The target, the EIIA component of a lactose-specific phosphotransferase system from Heyndrickxia: MNLFAFQLISKAGDSFSMMMEGLENAKAGNIVEAKKLMKDAKDTLNEAHKIHTELLVKEAQGETITYSPILVHAQDHMTKASLADIFINEQINLYQIIFEMKEGKVV

The starting antibody Fv: VH: EVQLQQPGPVLVKPGASVRMSCKASGYIFDAYRMNWVKQSHGKSLEWIGIILPYAGLKKYNQKFKGKATLTVDTSSSTAYMELNSLTSEDSAVYYCTRLHFYGNSGTYESYWGQGTSVTVSS VL: DVVLTQTPLSLPVNIGDQASISCKSTKSVLNDRGLNRLDWYLQKPGQSPQLLIYLASNRYSGVPDRFSGSGSGTDFTLKISRVEAEDLGVYYCFQDLKDSTFGSGTKLEIK

Modelled complex:
């Protein structure tokens, strides 16, 4: 049980760190790097979702899942990363539009 | 590997419209601009316009406003150009291209489709 | 509107000759960061255009060092120090300061 919780925390944390690096790249005008980081962040978050799904399958098959503060904490990290994925992607897209307008490529 | 795939030659009648595709692969489609270029036989290249795929924002060469319409389908990584009210002067090869773009490592990148030949004849 | 005029329109050469192609713009292509937004393309027979030089003077990846670009503002030159058979085709200058424009083209051909 705690192994799953630590894996979830680790993957969600790595994903969130990549998203924040993506946003910093977008602020600096490095839009392609920002979008590559967001793709990598999404893949890492999807790995966490796969681990979490394995836990849900075990519960549905009748295994007793010990409920613990560390597991709740891990699920909070996953929720934070999932929300950040949505909002940071929109912020990066806004920076992309700003830089394209500054370059005179669109109106 | 970056590829821009365009359909083969088309024959169309005057007054009709044609819509051609540019299927992109090997890169993050909505991170890059897409340009369209016309080349009439024995003539220079003409820039038609540019589109930013994510936002659908676009800019046209004044010569092609009202003639060309640029769109994208980001879910299929495909850019489209429609030409209306075709005349013999629209007979040309039409390219989709990432003319140039500042790459991840600070290098410029340029990729072109193979072109779609449009022939307008009665 | 920015118009790019290339001279000559046709340039017959022998293998091993030097070649020089001029591109003149009706407006400066120098942006507010000091970069000349002018590129050079080669279109070989039956092929799509390929990038040779970007930002006036930088060779694109894989382009031989016999190609060089120079100039600033409104006047630009592409030079080929020793023409080879693979260099045949039509050369275009291109600007993208705001909108985008191709030059009139220069056909490089063997005498």
């Amino acid at each position: 049980m705690n192994l799953f919780a630590f894996q979830l925390i680790s993957k969600a944390g790595d994903s969130f760190s990549m998203m924040m690096e993506g946003l910093e790249n977008a602020k600096a005008g490095n839009i392609v790097e920002a979008k590559k980081l967001m793709k990598d962040a999404k893949d890492t978050l999807n790995e966490a979702h796969k681990i979490h799904t394995e836990l849900l399958v075990k519960e549905a098959q009748g295994e007793t899942i010990t409920y613990s503060p560390i597991l709740v904490h891990a699920q909070d990290h996953m929720t934070k990363a999932s929300l950040a994925d949505i909002f940071i992607n929109e912020q990066i897209n806004l920076y992309q539009i700003i830089f394209e307008m500054k370059e005179g490529k669109v109106v | 590997e970056v590829q821009l795939q365009q359909p083969g030659p088309v024959l169309v009648k005057p007054g009709a419209s044609v819509r051609m595709s540019c299927k992109a692969s090997g890169y993050i489609f909505d991170a890059y601009r897409m340009n369209w270029v016309k080349q009439s036989h024995g003539k220079s290249l003409e820039w038609i316009g540019i589109i930013l795929p994510y936002a659908g924002l676009k800019k046209y060469n004044q010569k092609f406003k009202g003639k060309a319409t640029l769109t994208v389908d980001t879910s299929s990584s495909t850019a489209y150009m429609e030409l209306n009210s075709l005349t013999s002067e629209d007979s040309a090869v039409y390219y989709c291209t990432r003319l140039h773009f500042y790459g991840n490592s600070g290098t410029y990148e340029s990729y072109w489709g193979q072109g779609t030949s449009v022939t307008v004849s009665s | 509107d920015v118009v790019l005029t290339q001279t000559p329109l046709s340039l017959p050469v022998n293998i091993g000759d030097q070649a020089s192609i001029s591109c003149k713009s009706t407006k400066s292509v120098l942006n507010d960061r000091g970069l000349n937004r002018l590129d050079w393309y080669l279109q070989k027979p039956g092929q799509s255009p390929q990038l040779l030089i970007y930002l006036a003077s930088n060779r694109y990846s894989g382009v031989p060092d016999r190609f060089s670009g120079s100039g600033s503002g409104t006047d630009f030159t592409l030079k080929i120090s020793r023409v080879e058979a693979e260099d045949l085709g039509v050369y275009y200058c291109f600007q993208d300061l705001k909108d985008s424009t191709f030059g009139s083209g220069t056909k490089l051909e063997i005498k």

The site spanned neighboring helical stretches of the target and its C-terminal tail. CDR-H1 of the heavy chain (HC) lay against target Val32, Lys35 and Lys36, while CDR-H2 covered Asn93, Gln96, Ile97 and Glu100 and reached the tail at Gly104 to Val106. CDR-H3 touched Val32, and the light chain (LC) met Glu103 and Lys105. Antibody residues carry HC or LC and are numbered sequentially along each chain; all other residues belong to the target.

The structures and the effects on binding all came from a prediction model, so they are plausible estimates and not measurements. Each step tested a mutation against the parent sequence, meaning the best design up to that point.

The first step was HC p.Arg33Leu, in CDR-H1. The arginine lay against Glu100 and Lys105, forming a salt bridge with the glutamate while holding its positive charge close to the lysine. Predicted binding was stronger with leucine, and the mutation entered the parent sequence. Leucine still touched both residues, although HC Asn104 lost contact with Val32. Giving up the salt bridge was probably worthwhile because it also removed the repulsion, and a nonpolar side chain can rest against the carbon portions of either charged neighbor.

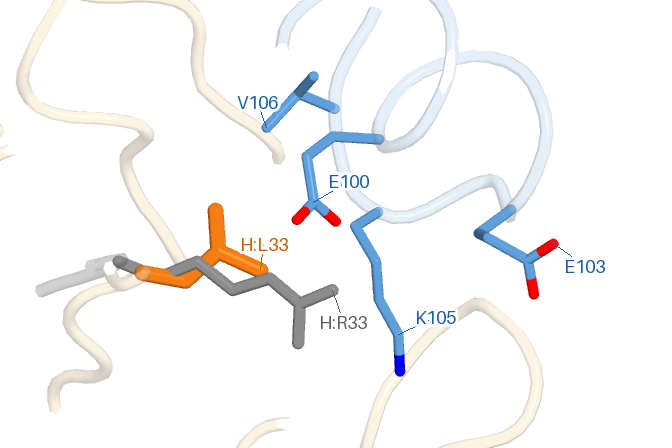
HC p.Arg33Leu near Glu100 and Lys105, with the old side chain in gray, the new one in orange and target residues in blue. Each close-up shows one of several predicted models, with close polar atoms joined by dashes; the text follows the consensus of the predictions, so the two can differ.

Next came HC p.Tyr54Val, in CDR-H2, where the tyrosine hydrogen-bonded to Glu90 and rested against Asn93 and Ile97. This mutation was expected to enhance affinity and was carried forward. Valine sat against Asn93 and Gln96, and nearby HC Leu52 gained contact with Val106. The smaller side chain may have let the loop settle more snugly on the helix, outweighing the lost hydrogen bond.

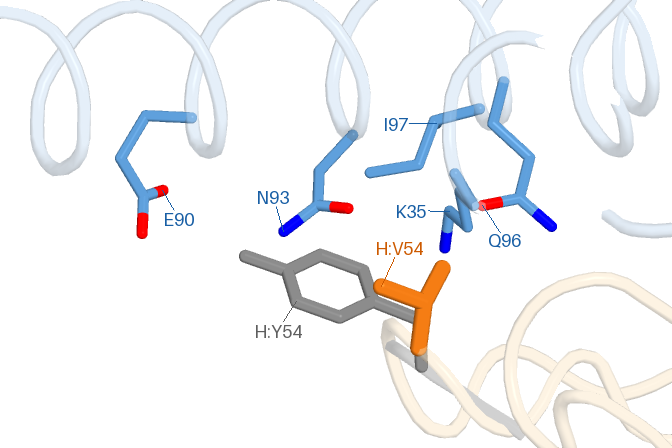
HC p.Tyr54Val with target Glu90, Asn93, Gln96 and Ile97.

In CDR-L3, LC p.Leu97Ile altered a residue that only grazed Glu103 and Lys105. Predicted binding was essentially unchanged, so the parent sequence kept its leucine. Isoleucine brushed Glu103 alone. Exchanging similar nonpolar side chains at the rim of an interface presumably left little to gain or lose.

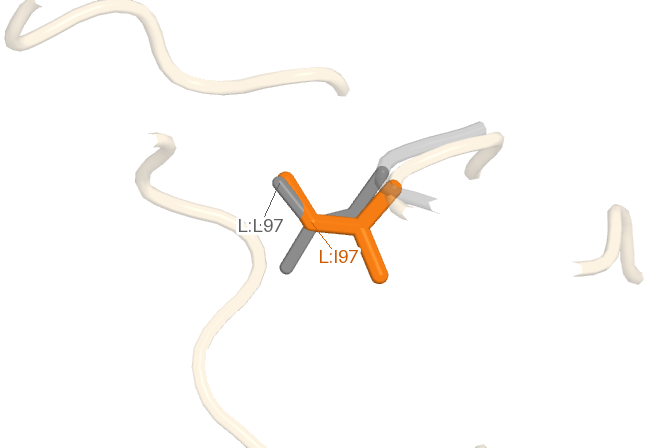
LC p.Leu97Ile, with no target residue near enough to be drawn.

HC p.Lys58Thr replaced a CDR-H2 lysine that made only glancing contact with Val106 and Val107. The model anticipated no real change in affinity, and the mutation was set aside. Threonine's backbone formed a hydrogen bond with the backbone of Val107. Such a bond does not require a particular side chain, and here it brought no evident advantage.

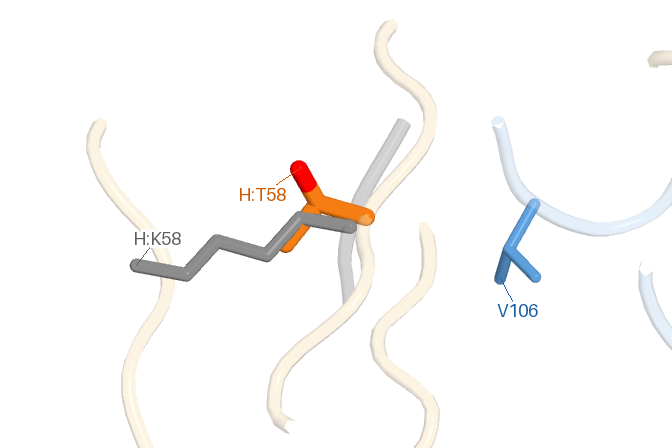
HC p.Lys58Thr beside target Val106.

The following step, HC p.Leu52Phe, concerned a CDR-H2 leucine nestled among Gln96, Ile97, Glu100 and Val106. Predicted binding was much weaker, and leucine stayed. Phenylalanine reached Gln96, Ile97 and Val106 but not Glu100, while HC Val54 lost Gln96 and HC Ala55 lost Ile97. New contacts from HC Ala31 to Gln96 and from LC Asp96 to Lys105 did not compensate. The ring was probably too bulky for the space and lifted its neighbors off the helix.

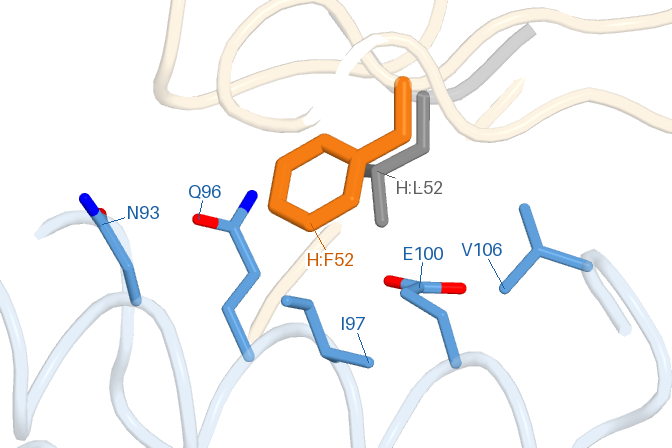
HC p.Leu52Phe among target Gln96, Ile97, Glu100 and Val106.

Further along that loop, HC p.Leu57Val shortened a side chain that touched both Ile97 and Val106. The change was expected to reduce affinity and was not kept. Valine held only Val106, and HC Leu52 lost its own contact with that residue, although HC Tyr102 gained hydrogen bonds to Gln96 and Glu100. Leucine's extra length seemed necessary to span the nonpolar surface between helix and tail.

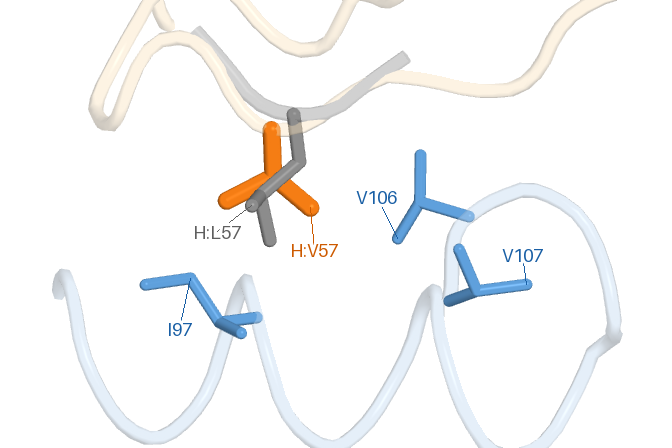
HC p.Leu57Val with target Ile97, Val106 and Val107.

HC p.Leu52Val put a smaller side chain in place of the leucine that contacted Gln96, Ile97, Glu100 and Val106. The result was far weaker predicted binding, and the parent sequence stood. Valine touched only Glu100, and a new salt bridge between LC Arg37 and Glu103 did not make up the difference. Valine apparently underfilled the space that phenylalanine had crowded, a sign that shape mattered as well as hydrophobicity.

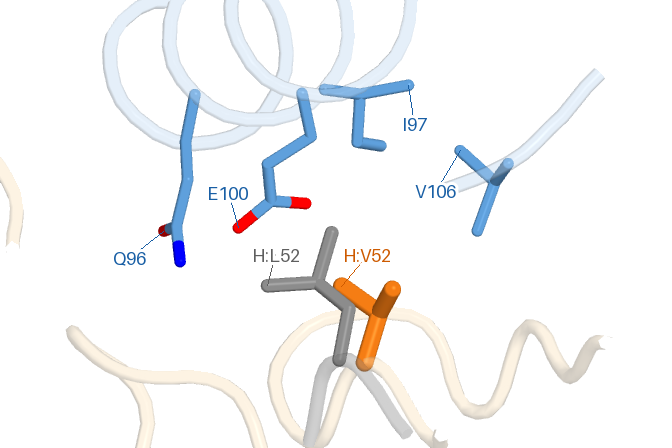
HC p.Leu52Val with target Gln96, Ile97, Glu100 and Val106.

With HC p.Leu52Lys, the same leucine gave way to a long, positively charged side chain, at a position whose contacts included the acidic Glu100. This was expected to reduce affinity sharply and was discarded. The model could not place the antibody reliably, so there were no new contacts to interpret. Burying a charge beside Ile97 and Val106 plausibly cost more than any pairing with Glu100 could return.

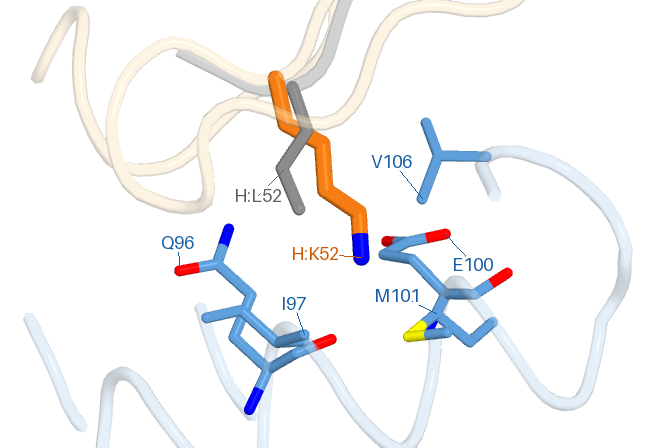
HC p.Leu52Lys, overlaid on the parent's pose, with target Gln96, Ile97, Glu100 and Val106.

At the end of CDR-H2, HC p.Lys59Gln changed a lysine that hydrogen-bonded to the backbone of Gly104 and lay along Lys105. Predicted binding became much weaker, so lysine was retained. Glutamine still touched Lys105, but the hydrogen bond was gone and the antibody shifted on the target. The long, charged lysine had probably anchored the tail in a way that a shorter, neutral amide could not.

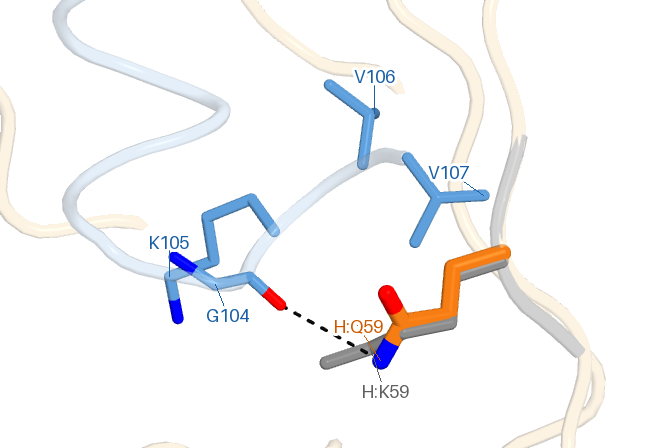
HC p.Lys59Gln beside target Gly104, Lys105 and Val106.

Attention then fell on CDR-H3, where HC p.Phe101Ala removed a ring that leaned on Val32. Computed affinity stayed about level, and the parent sequence was left as it was. Alanine made no consistent contact with the target, and HC Ala31 also lost touch with Val32. The ring evidently contributed little, a reminder that a visible contact need not be an important one.

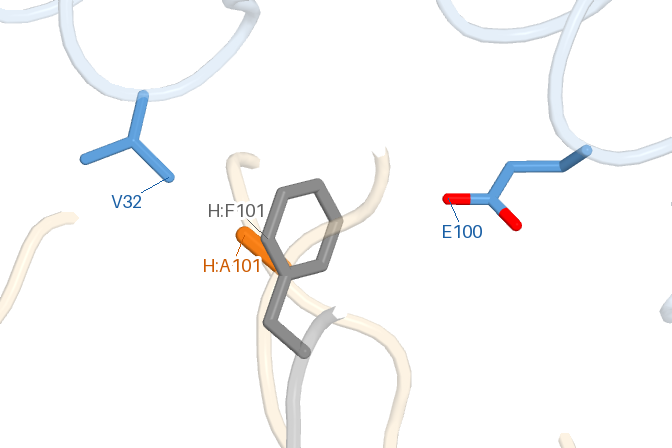
HC p.Phe101Ala with target Val32 and Glu100.

HC p.Ile50Lys, at the start of CDR-H2, replaced an isoleucine that just brushed Lys105. Predicted binding was far weaker with lysine, which was not adopted. No dependable arrangement of the complex emerged. The loss of so light a contact could hardly explain this; more likely the new charge repelled Lys105 or disturbed the antibody's own packing beneath the loop.

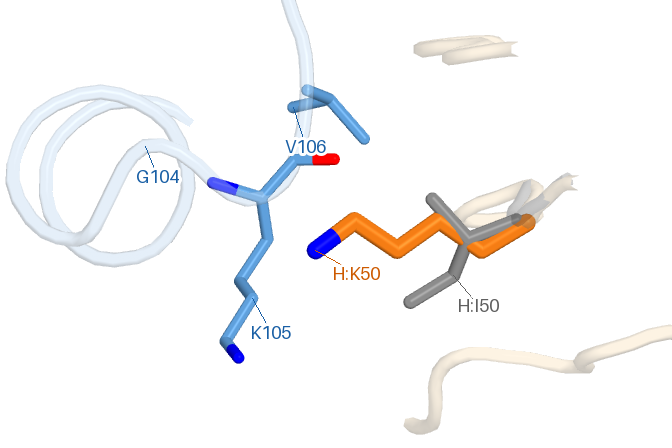
HC p.Ile50Lys, overlaid on the parent's pose, near target Gly104, Lys105 and Val106.

In CDR-L1, LC p.Arg33Lys exchanged one basic residue for another at a salt bridge with Glu103. The effect on predicted binding was negligible, and arginine remained. Lysine had no lasting contact with the target. The bridge was therefore probably worth little, as is common for charge pairs that water can easily reach.

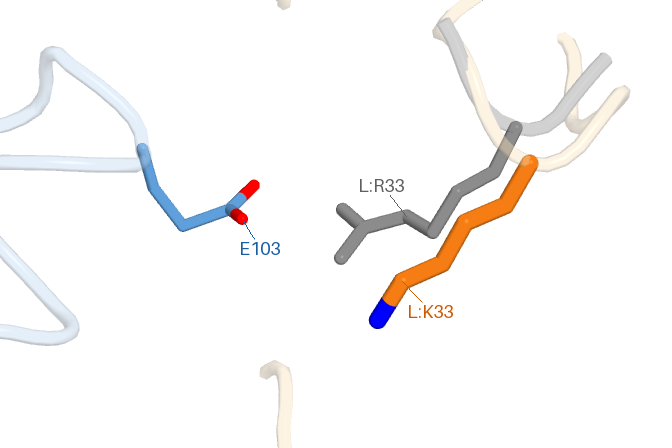
LC p.Arg33Lys and target Glu103.

LC p.Asp96Glu lengthened a CDR-L3 residue that held Lys105 through a salt bridge and a backbone hydrogen bond. It was expected neither to enhance nor to reduce affinity, and it was not carried forward. Glutamate preserved both interactions, and LC Arg37 gained a salt bridge with Glu103. The flexible target lysine could presumably adjust to an acid of either length.

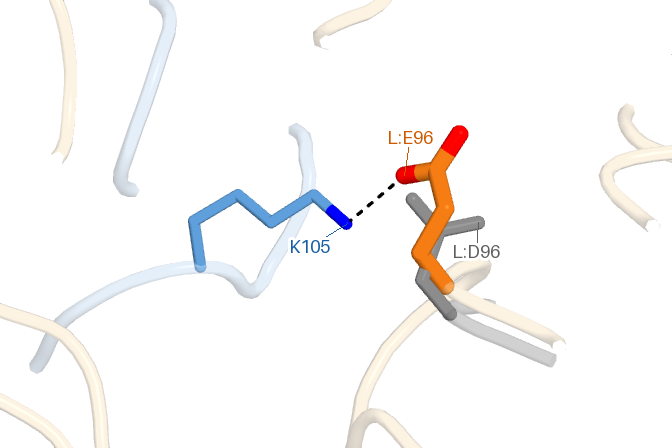
LC p.Asp96Glu and target Lys105.

Back in CDR-H3, HC p.Gly103Arg added a long side chain where glycine had only skimmed Gly29 and Phe99. Predicted binding was stronger, and this variant became the parent sequence. Arginine lay against Gly29 and formed a salt bridge with Glu103. In addition, HC His100 and HC Tyr102 came into contact with Val32, and HC Lys58 made a backbone hydrogen bond with Val107. The benefit probably came from covering unused surface with a complementary charge and from better seating of the loop, though these effects could not be separated.

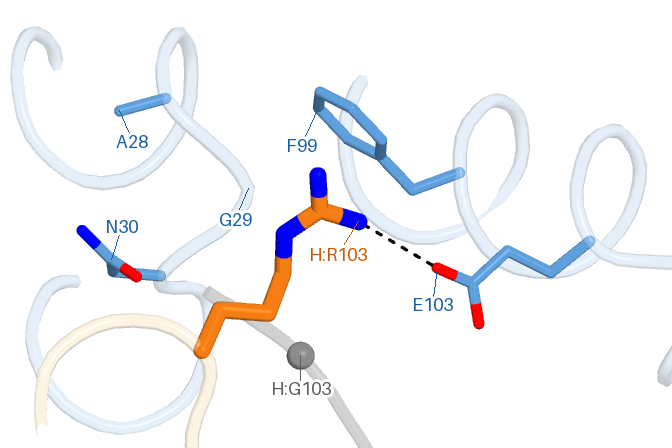
HC p.Gly103Arg with target Gly29, Phe99 and Glu103.

HC p.Ile28Asp introduced an acid into CDR-H1, where isoleucine rested against Lys35, Lys36 and Lys39. A large drop in affinity was predicted, and isoleucine was kept. The model found no trustworthy placement for this variant. Although the charges looked complementary, isoleucine had probably been using the lysines' hydrocarbon stems as a nonpolar surface, which a short, strongly hydrated aspartate would cover poorly.

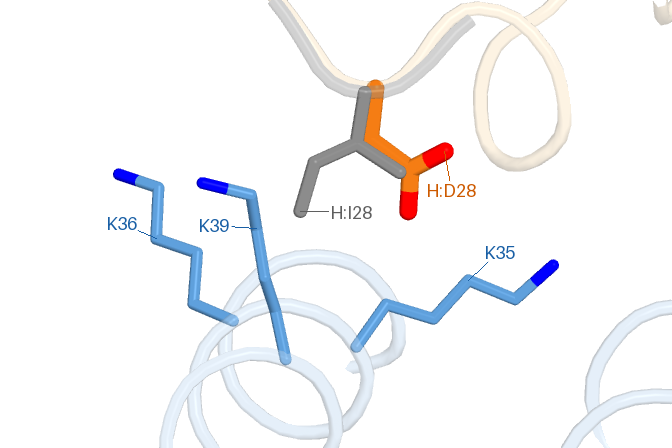
HC p.Ile28Asp, overlaid on the parent's pose, with target Lys35, Lys36 and Lys39.

HC p.Leu57Val was then tested in the parent sequence that now carried HC Arg103, with the leucine still touching Ile97 and Val106. Once again predicted binding was weaker, and the mutation was dropped. Valine kept only Val106, and the backbone hydrogen bond between HC Lys58 and Val107 disappeared. Losing Ile97 in both backgrounds supported the idea that this position needed leucine's reach.

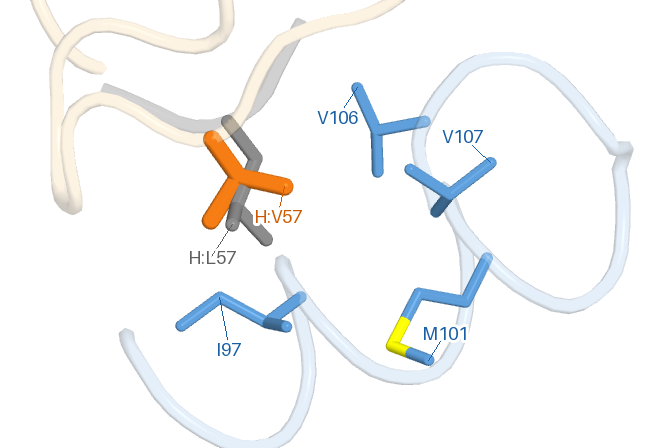
HC p.Leu57Val in the HC Arg103 background, with target Ile97, Val106 and Val107.

HC p.Leu33Asp placed a negative charge where leucine lay against Glu100 and Lys105. This was expected to reduce affinity greatly, so leucine stayed. Aspartate lost those packing contacts and sat close to the like charge of Glu100, while HC Ile50 moved against Lys105. Together with the arginine originally here, the result suggested that either charge met an unfriendly neighbor, whereas leucine could lie against both.

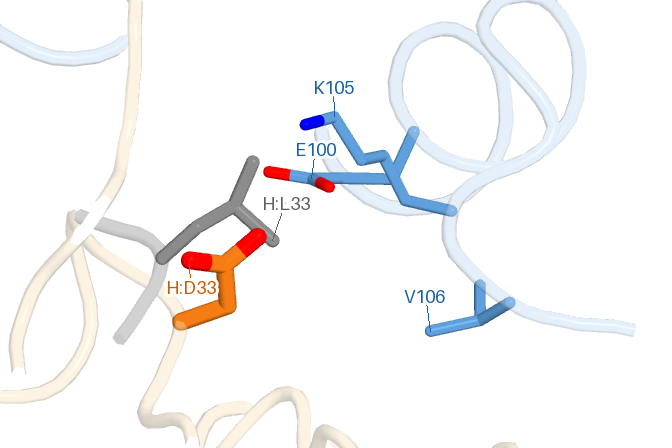
HC p.Leu33Asp with target Glu100, Lys105 and Val106.

HC p.Ala31Ser added a hydroxyl to a CDR-H1 alanine tucked against Val32 and Lys35. Predicted binding was much weaker, and the parent sequence was unchanged. The complex could not be modelled with confidence, leaving no contacts to explain so large an effect from so small a change. One possibility was that the hydroxyl was pressed against nonpolar surface without a hydrogen-bonding partner.

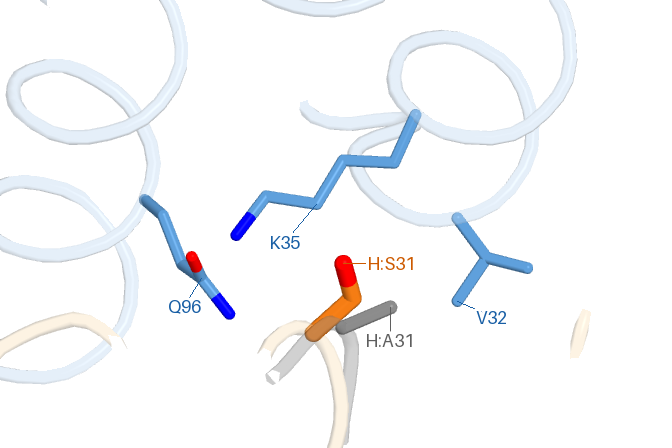
HC p.Ala31Ser, overlaid on the parent's pose, with target Val32, Lys35 and Gln96.

The best design overall combined HC p.Arg33Leu, HC p.Tyr54Val and HC p.Gly103Arg. Its predicted binding was far stronger than that of the starting antibody, although confidence in the modelled interface was only moderate.

Its sequence: VH: EVQLQQPGPVLVKPGASVRMSCKASGYIFDAYLMNWVKQSHGKSLEWIGIILPVAGLKKYNQKFKGKATLTVDTSSSTAYMELNSLTSEDSAVYYCTRLHFYRNSGTYESYWGQGTSVTVSS VL: DVVLTQTPLSLPVNIGDQASISCKSTKSVLNDRGLNRLDWYLQKPGQSPQLLIYLASNRYSGVPDRFSGSGSGTDFTLKISRVEAEDLGVYYCFQDLKDSTFGSGTKLEIK

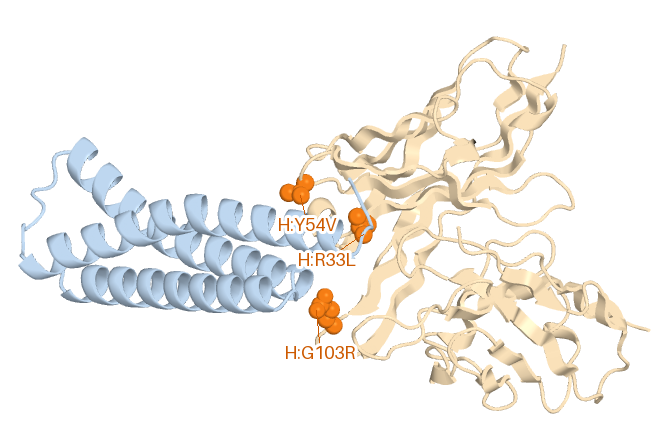
The final complex, with the target in pale blue, the antibody in pale orange and the side chains that differ from the start as orange spheres.

Against this target, the predictions favored a largely aliphatic heavy-chain surface with closely matched side-chain sizes. Leucine suited HC 52, among Gln96, Ile97, Glu100 and Val106, and HC 57, between Ile97 and Val106, while the compact valine did better than tyrosine at HC 54. Nonpolar residues were preferred even beside charged parts of the target: isoleucine at HC 28 against the lysine cluster, alanine at HC 31 against Val32 and Lys35, and leucine at HC 33 between Glu100 and Lys105.

Positive charge was favored where it had a specific partner, with lysine at HC 59 for the Gly104 backbone and arginine at HC 103 for Glu103. HC 58, HC 101, LC 33, LC 96 and LC 97 tolerated the substitutions tried, without a gain. The predictions argued against an acid at HC 28, either charge at HC 33, lysine at HC 50 or HC 52, a hydroxyl at HC 31, shortening the side chains at HC 52, HC 57 or HC 59, and crowding HC 52 with an aromatic ring.